Engineer: The target is a putative integron gene cassette protein from an uncultured bacterium.

Target sequence: MINTAMDLEALILQELRYFDSEDQRRAFLAARTSPAEVIQSCSWGAPDDRHACIVIARDARCQIVWCPTGFGPSFPWSVQEIGETDLGMDCDWDAYLYEAFVSSTLWSGGLPEGFIRMVRGERASGAV

Starting minibinder: SNGPKLTLKEIVDKIVDLIEDQLENMDLPDDVADQLRDYKAEAEEALAEGSKDKLKKLIYKIGQNADPNSEAQAILAKAAHDWGRRLK

Modelled complex:
Amino acid sequence: MINTAMDLEALILQELRYFDSEDQRRAFLAARTSPAEVIQSCSWGAPDDRHACIVIARDARCQIVWCPTGFGPSFPWSVQEIGETDLGMDCDWDAYLYEAFVSSTLWSGGLPEGFIRMVRGERASGAV
Amino acid sequence: SNGPKLTLKEIVDKIVDLIEDQLENMDLPDDVADQLRDYKAEAEEALAEGSKDKLKKLIYKIGQNADPNSEAQAILAKAAHDWGRRLK
């Protein structure tokens, strides 16, 4: 479990190294919020499953959350509508924060050319 | 992003095919290989019963159990999730 002993803010700084450009990093940092916990259910799990999701960035429409217990520690990042109470079958759960960010309304530059969602070990080098 | 919707059978076939490929082509620890065989059996049961609920629960389990340090488990979890969210 890569995240059980890690400080979330340190993890976010590590994840920023995978962003393609300084413009992307600045846009993400401008959307950062103080970490805020939201408890969410999962309709694909047991009825009483509850997951602590940490909102780390948002705009008027969406939020980026971190949750290593939801769809699993391999894919802990997601973009959700503001006010979401369920992990959501519609949501992408991503291996890298970069994937959630560039697919969200927090980033206005559109998806990078050749963008695909990755599995562990496939992350493209960012422009850092 | 939502691609075209997939039937229960299509998703089960994709999950089973990926598991069979991993079992054939990857050097897996015994416990990971056993887990994948169990997932295959569970997917086949969901199809035989026509149970979307069983499939969703399986995909959730696959994700929750995936070790981020295991390439096989991470690939399966991501693929199953991507397919599962397209269930008709």

Analyst: Every structure and change in binding discussed here is a prediction, not a measurement.

Engineer: What does Gln64Ala/Ser70Asn do to the binder?

Analyst: It is predicted to be strongly deleterious, with no reliable bound pose. Gln64, on helix 3, hydrogen-bonds to the backbone of target Thr69, which alanine's side chain cannot do. Loop residue Ser70 has no consistent target contact, so losing glutamine is the likelier cause, though the pair doesn't isolate it.

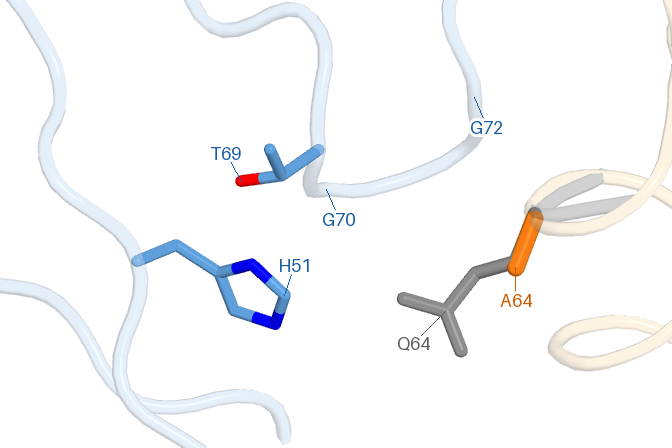
Gln64Ala laid onto the earlier pose, with the old side chain gray, the new one orange, and target residues including Thr69 and Gly70 blue. Here and below, any dashes link polar atoms that lie close in one sampled model; some don't hold up in repeat predictions, and the text doesn't count them.

Engineer: What about Ile59Glu?

Analyst: Also strongly deleterious in the prediction. Ile59, on helix 3, rests against target Trp44, and the variant has no dependable pose. A charged carboxylate probably makes a poor partner for that aromatic surface.

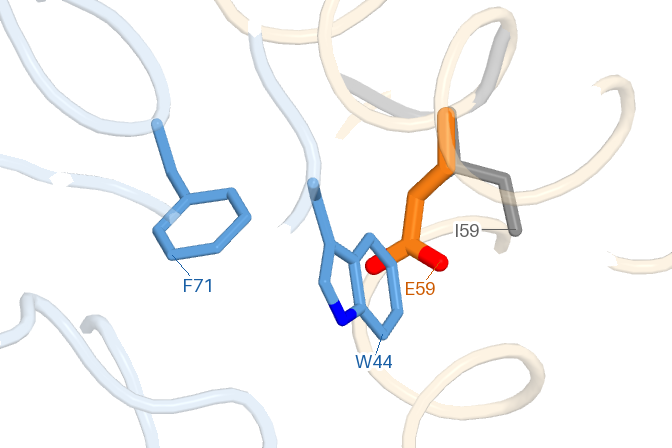
Ile59Glu overlaid on the earlier pose beside target Trp44 and Phe71.

Engineer: And His81Ile, on helix 4?

Analyst: That is predicted to be deleterious. His81 sits against target Phe71 and Trp93, and with isoleucine the binder's placement becomes uncertain. Hydrophobicity alone seems insufficient here.

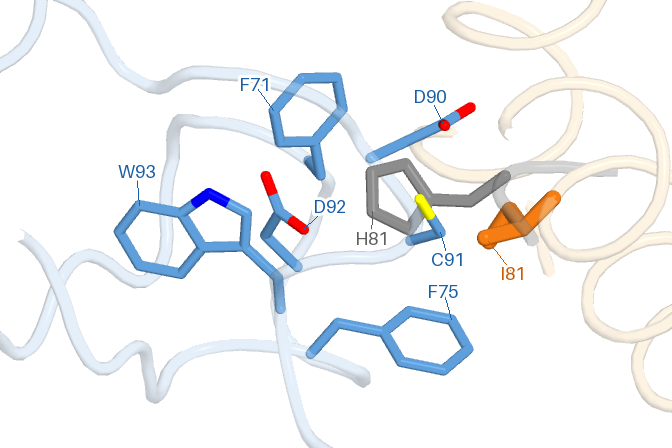
His81Ile near target Phe71, Phe75 and Trp93.

Engineer: How does Tyr60His/Gln64Ala fare?

Analyst: The predicted effect is deleterious, and the pose is uncertain. Tyr60, on helix 3, lies against target Cys42, Trp44, Gly45 and Phe71 and hydrogen-bonds to Asp49 and His51. Histidine may not reach as far. The contacts don't explain why this pair suffers less than Gln64Ala/Ser70Asn.

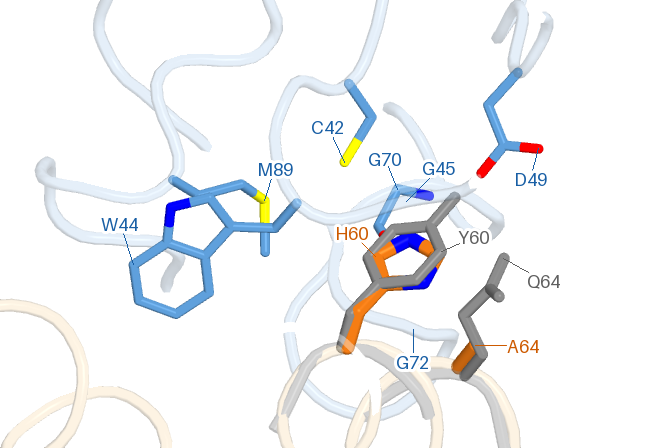
Tyr60His/Gln64Ala with target Cys42, Trp44, Asp49 and Gly70.

Engineer: What happens with Ala66Phe/His81Val?

Analyst: It is predicted to be highly deleterious, leaving no convincing complex. Ala66, in a binder loop, only grazes target Pro73 and Ser74. Phenylalanine might crowd that spot, or valine might fill histidine's place poorly.

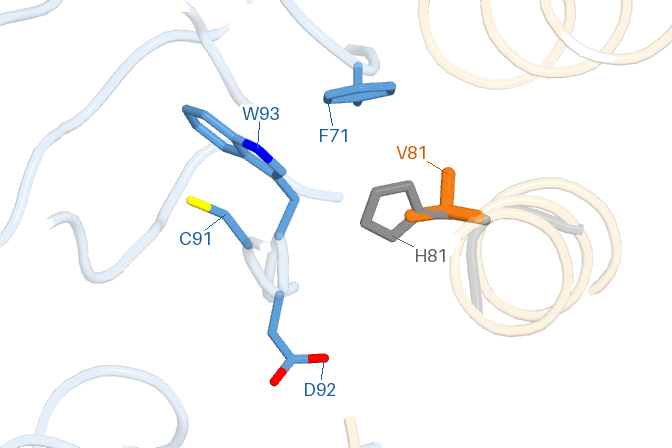
His81Val placed on the earlier pose near target Phe71 and Trp93.

Engineer: And His81Gln?

Analyst: This is predicted to be beneficial and becomes the running best. Glutamine keeps the packing against target Phe71 and Trp93, reaches Met89 and hydrogen-bonds to the Trp93 backbone. That bond, unavailable to an isoleucine or valine side chain, plausibly explains the gain. Elsewhere, binder Ala74 meets target Val119, while binder Lys78 loses its bonds to target Trp93 and Asp94.

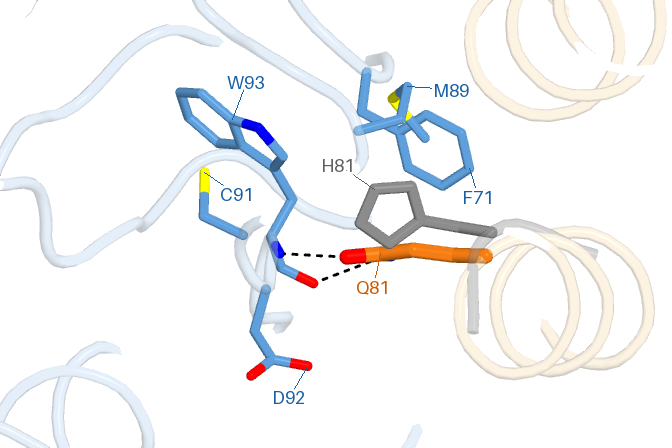
His81Gln among target Phe71, Met89 and Trp93.

Engineer: With Gln81 carried forward, what does Gln64Glu/Arg85Lys do?

Analyst: The prediction is strongly deleterious, without a trustworthy pose. In the running best, Gln64 bonds to the backbone of target Thr69 and Gly70, and Arg85, on helix 4, forms a salt bridge with target Asp92. Glutamate lacks glutamine's hydrogen-bond donor, and lysine keeps arginine's charge but changes its geometry. Either could matter.

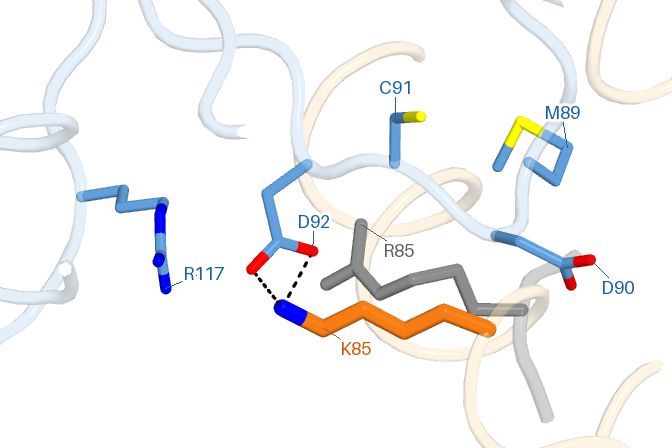
Arg85Lys near target Asp90 and Asp92.

Engineer: What about Gln64Leu alone?

Analyst: It is predicted to be strongly deleterious, and no clear pose emerges. Leucine is similar in size, but its side chain cannot hydrogen-bond to the target backbone. This single mutation suggests that the amide itself matters.

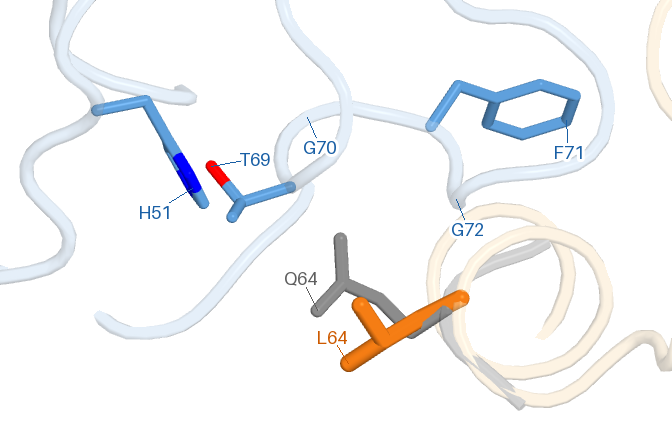
Gln64Leu beside target Thr69, Gly70 and Phe71.

Engineer: And Tyr60Gln/Gly84Ala?

Analyst: A large deleterious effect is predicted, with the binding mode unresolved. Glutamine removes the ring that meets target Cys42, Trp44 and Gly45. Alanine adds a methyl on helix 4, where Gly84 just brushes target Trp44. Neither mutation can be blamed alone.

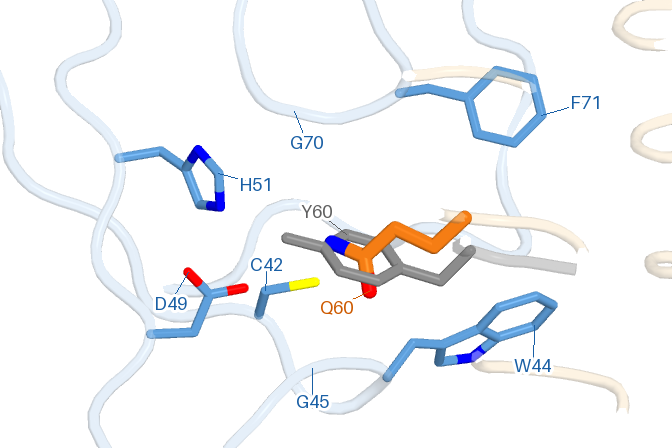
Tyr60Gln with target Trp44, Asp49 and His51.

Engineer: How does Lys78Glu compare?

Analyst: It is predicted to be highly deleterious. Lys78, on helix 4, lies along target Phe75, Arg117, Met118 and Val119 and bonds to the Arg117 backbone. The variant lacks a reliable pose. Despite the nearby arginine, a shorter, acidic side chain probably suits this largely nonpolar patch poorly.

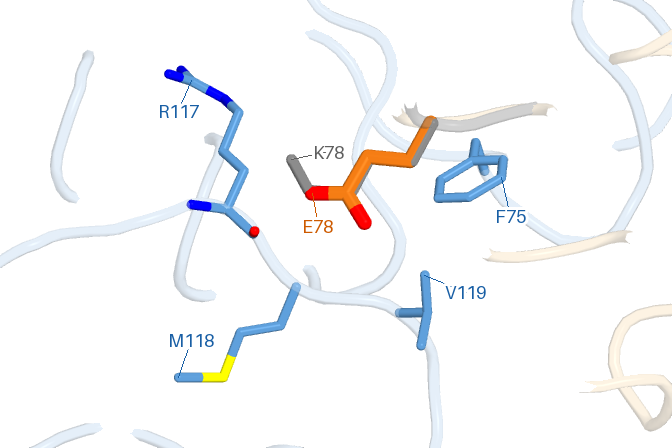
Lys78Glu superimposed on the earlier pose by target Phe75, Arg117, Met118 and Val119.

Engineer: What comes of Asp82Ser/Arg85Glu?

Analyst: The pair is predicted to be strongly deleterious, with no settled pose. Serine removes a negative charge on helix 4 near target Asp92, but glutamate introduces another in place of Arg85's salt bridge. That reversal may outweigh any relief.

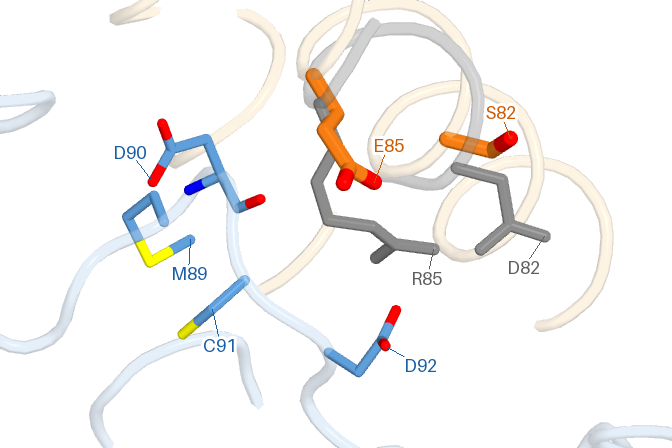
Asp82Ser/Arg85Glu near target Asp90 and Asp92.

Engineer: And Ile59Val/Arg85Ile?

Analyst: Again the prediction is strongly deleterious and the pose uncertain. Valine shortens a side chain touching target Trp44 and Phe71, while isoleucine cannot form the salt bridge to target Asp92. Both losses could contribute.

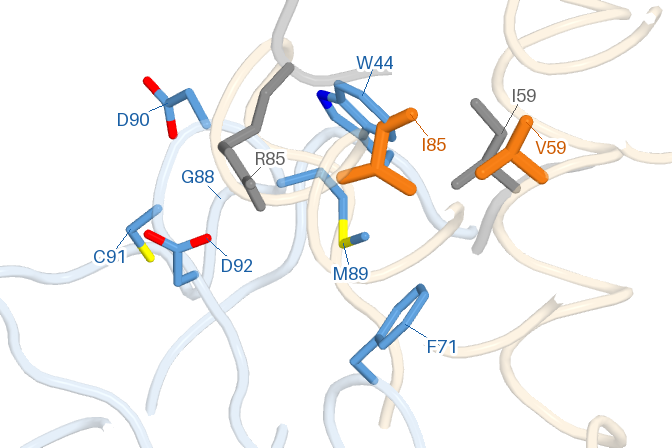
Ile59Val/Arg85Ile laid onto the earlier pose with target Trp44, Phe71 and Asp92.

Engineer: What does Tyr60Ser/Ala74Leu do?

Analyst: It is predicted to be beneficial, so both mutations join the running best. Ser60 gives up tyrosine's packing and hydrogen bonds and only skims target Phe71. On helix 4, Leu74 meets target Phe75, whereas alanine touched Val119. Binder Gln64 gains bonds to the target's Phe71 backbone, and binder Lys78 regains its bond to target Trp93, although some packing elsewhere is lost. Leucine's bulk or a resettling around the smaller serine may be responsible. In this combination, tyrosine is dispensable despite its extensive contacts.

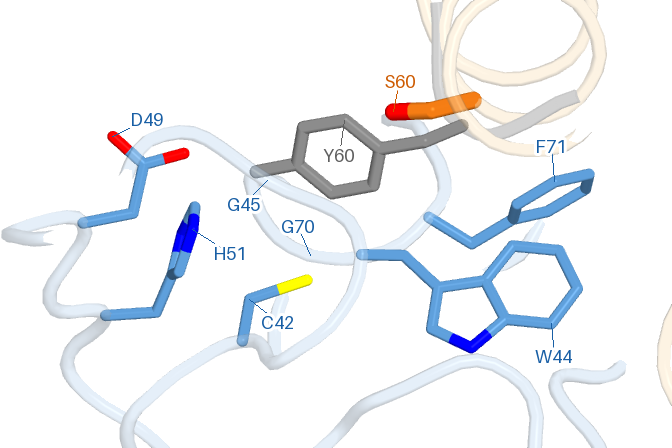
Tyr60Ser near target Trp44, Asp49, His51 and Phe71.

Engineer: From there, what about Ala66Phe/Asp82Glu?

Analyst: That is predicted to be strongly deleterious, with no credible pose. Ala66's backbone bonds to target Ser74 in the running best, and a bulky ring might disturb that loop. Glutamate also keeps a negative charge near target Asp92, on a longer side chain.

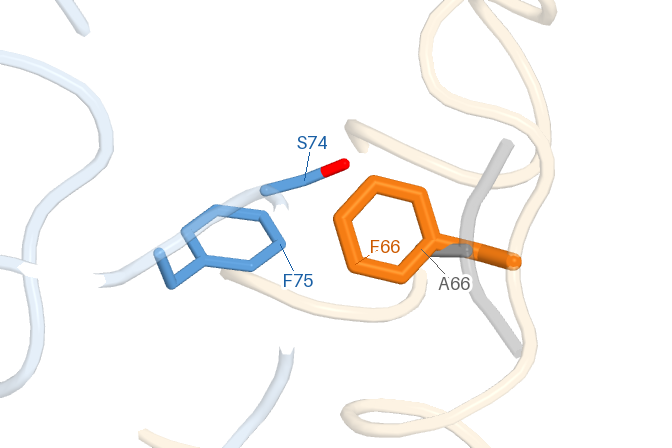
Ala66Phe overlaid on the earlier pose beside target Ser74 and Phe75.

Engineer: And Gln81Glu?

Analyst: The predicted effect is highly deleterious, and the binder cannot be placed reliably. Gln81 nestles against target Phe71 and Trp93 and bonds to the latter's backbone. Glutamate has nearly the same shape, so the likely problems are its missing hydrogen-bond donor and its charge near target Asp92.

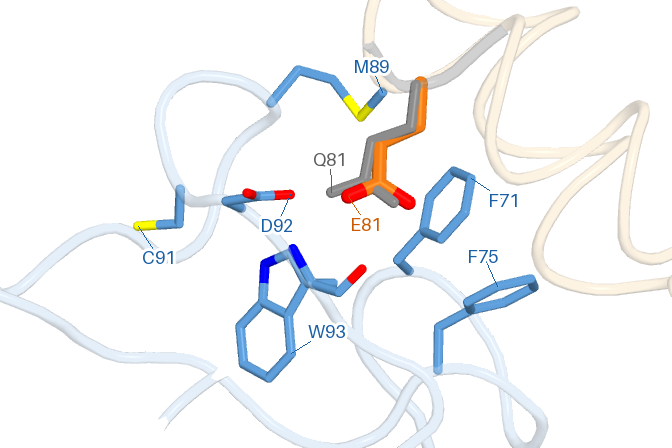
Gln81Glu placed on the earlier pose among target Phe71, Asp92 and Trp93.

Engineer: How does Ile59Phe/Lys78Met fare?

Analyst: It is predicted to be deleterious. Phe59 still contacts target Trp44. Met78 keeps target Phe75 and adds Arg117 and Val119, but forfeits lysine's salt bridges to Asp92 and Asp94 and its bond to the Trp93 backbone. With packing also gained elsewhere, the contacts don't reveal which mutation costs more.

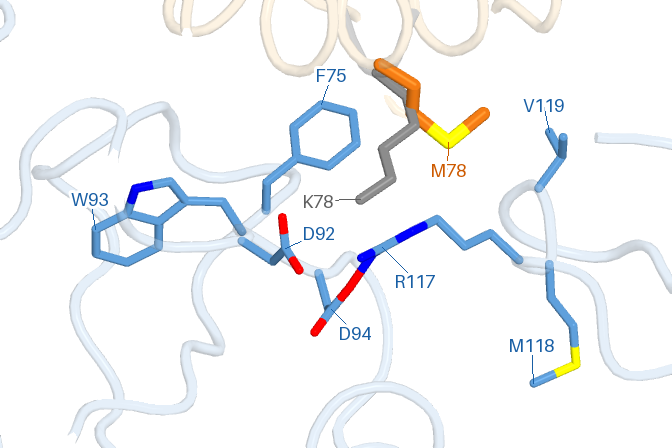
Lys78Met with target Phe75, Asp92, Asp94, Arg117 and Val119.

Engineer: What about Asn2Lys/Lys78Leu?

Analyst: This variant is predicted to be beneficial and becomes the running best. Leu78 loses the same polar contacts but fits against target Phe75, Arg117, Met118 and Val119. Binder Ile59 regains target Phe71, and binder Asp82 is no longer close to target Asp92, though binder Ala66 loses its bond to target Ser74. Position 2, in a binder loop, has no lasting target contact before or after, so leucine's packing is the likelier cause, without being isolated.

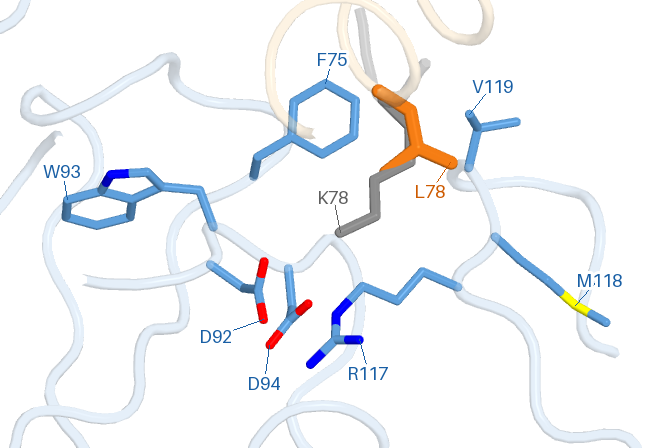
Lys78Leu with target Phe75, Arg117, Met118 and Val119.

Engineer: Which design is best overall?

Analyst: The one carrying Asn2Lys/Tyr60Ser/Ala74Leu/Lys78Leu/His81Gln. Together these are predicted to be strongly beneficial relative to the start, and the modelled interface is confident.

Final sequence: SKGPKLTLKEIVDKIVDLIEDQLENMDLPDDVADQLRDYKAEAEEALAEGSKDKLKKLISKIGQNADPNSEAQLILALAAQDWGRRLK

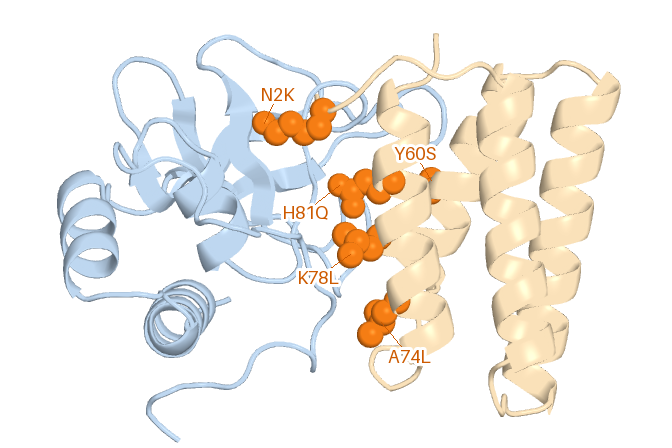
The final complex, with the target pale blue, the binder pale orange and side chains that differ from the start as orange spheres.

Engineer: So what does this target want from a binder?

Analyst: The predictions favor nonpolar packing from helices 3 and 4 onto the target's loops: binder Ile59 against target Trp44 and Phe71, and binder Leu74 and Leu78 over target Phe75 and Val119. They also favor neutral amides that bond to the target backbone, with binder Gln64 reaching Thr69 through Phe71 and binder Gln81 reaching Trp93. Binder Arg85 appears worth keeping opposite target Asp92, although it is only ever changed in pairs. Binder position 60 can be as small as serine, at least alongside Leu74.

On the binder, the predictions argue against glutamate at 59, 78 or 81, and against aliphatic replacements at 64 or 81. Phenylalanine at 66 also looks unfavorable, though that evidence comes only from paired mutations.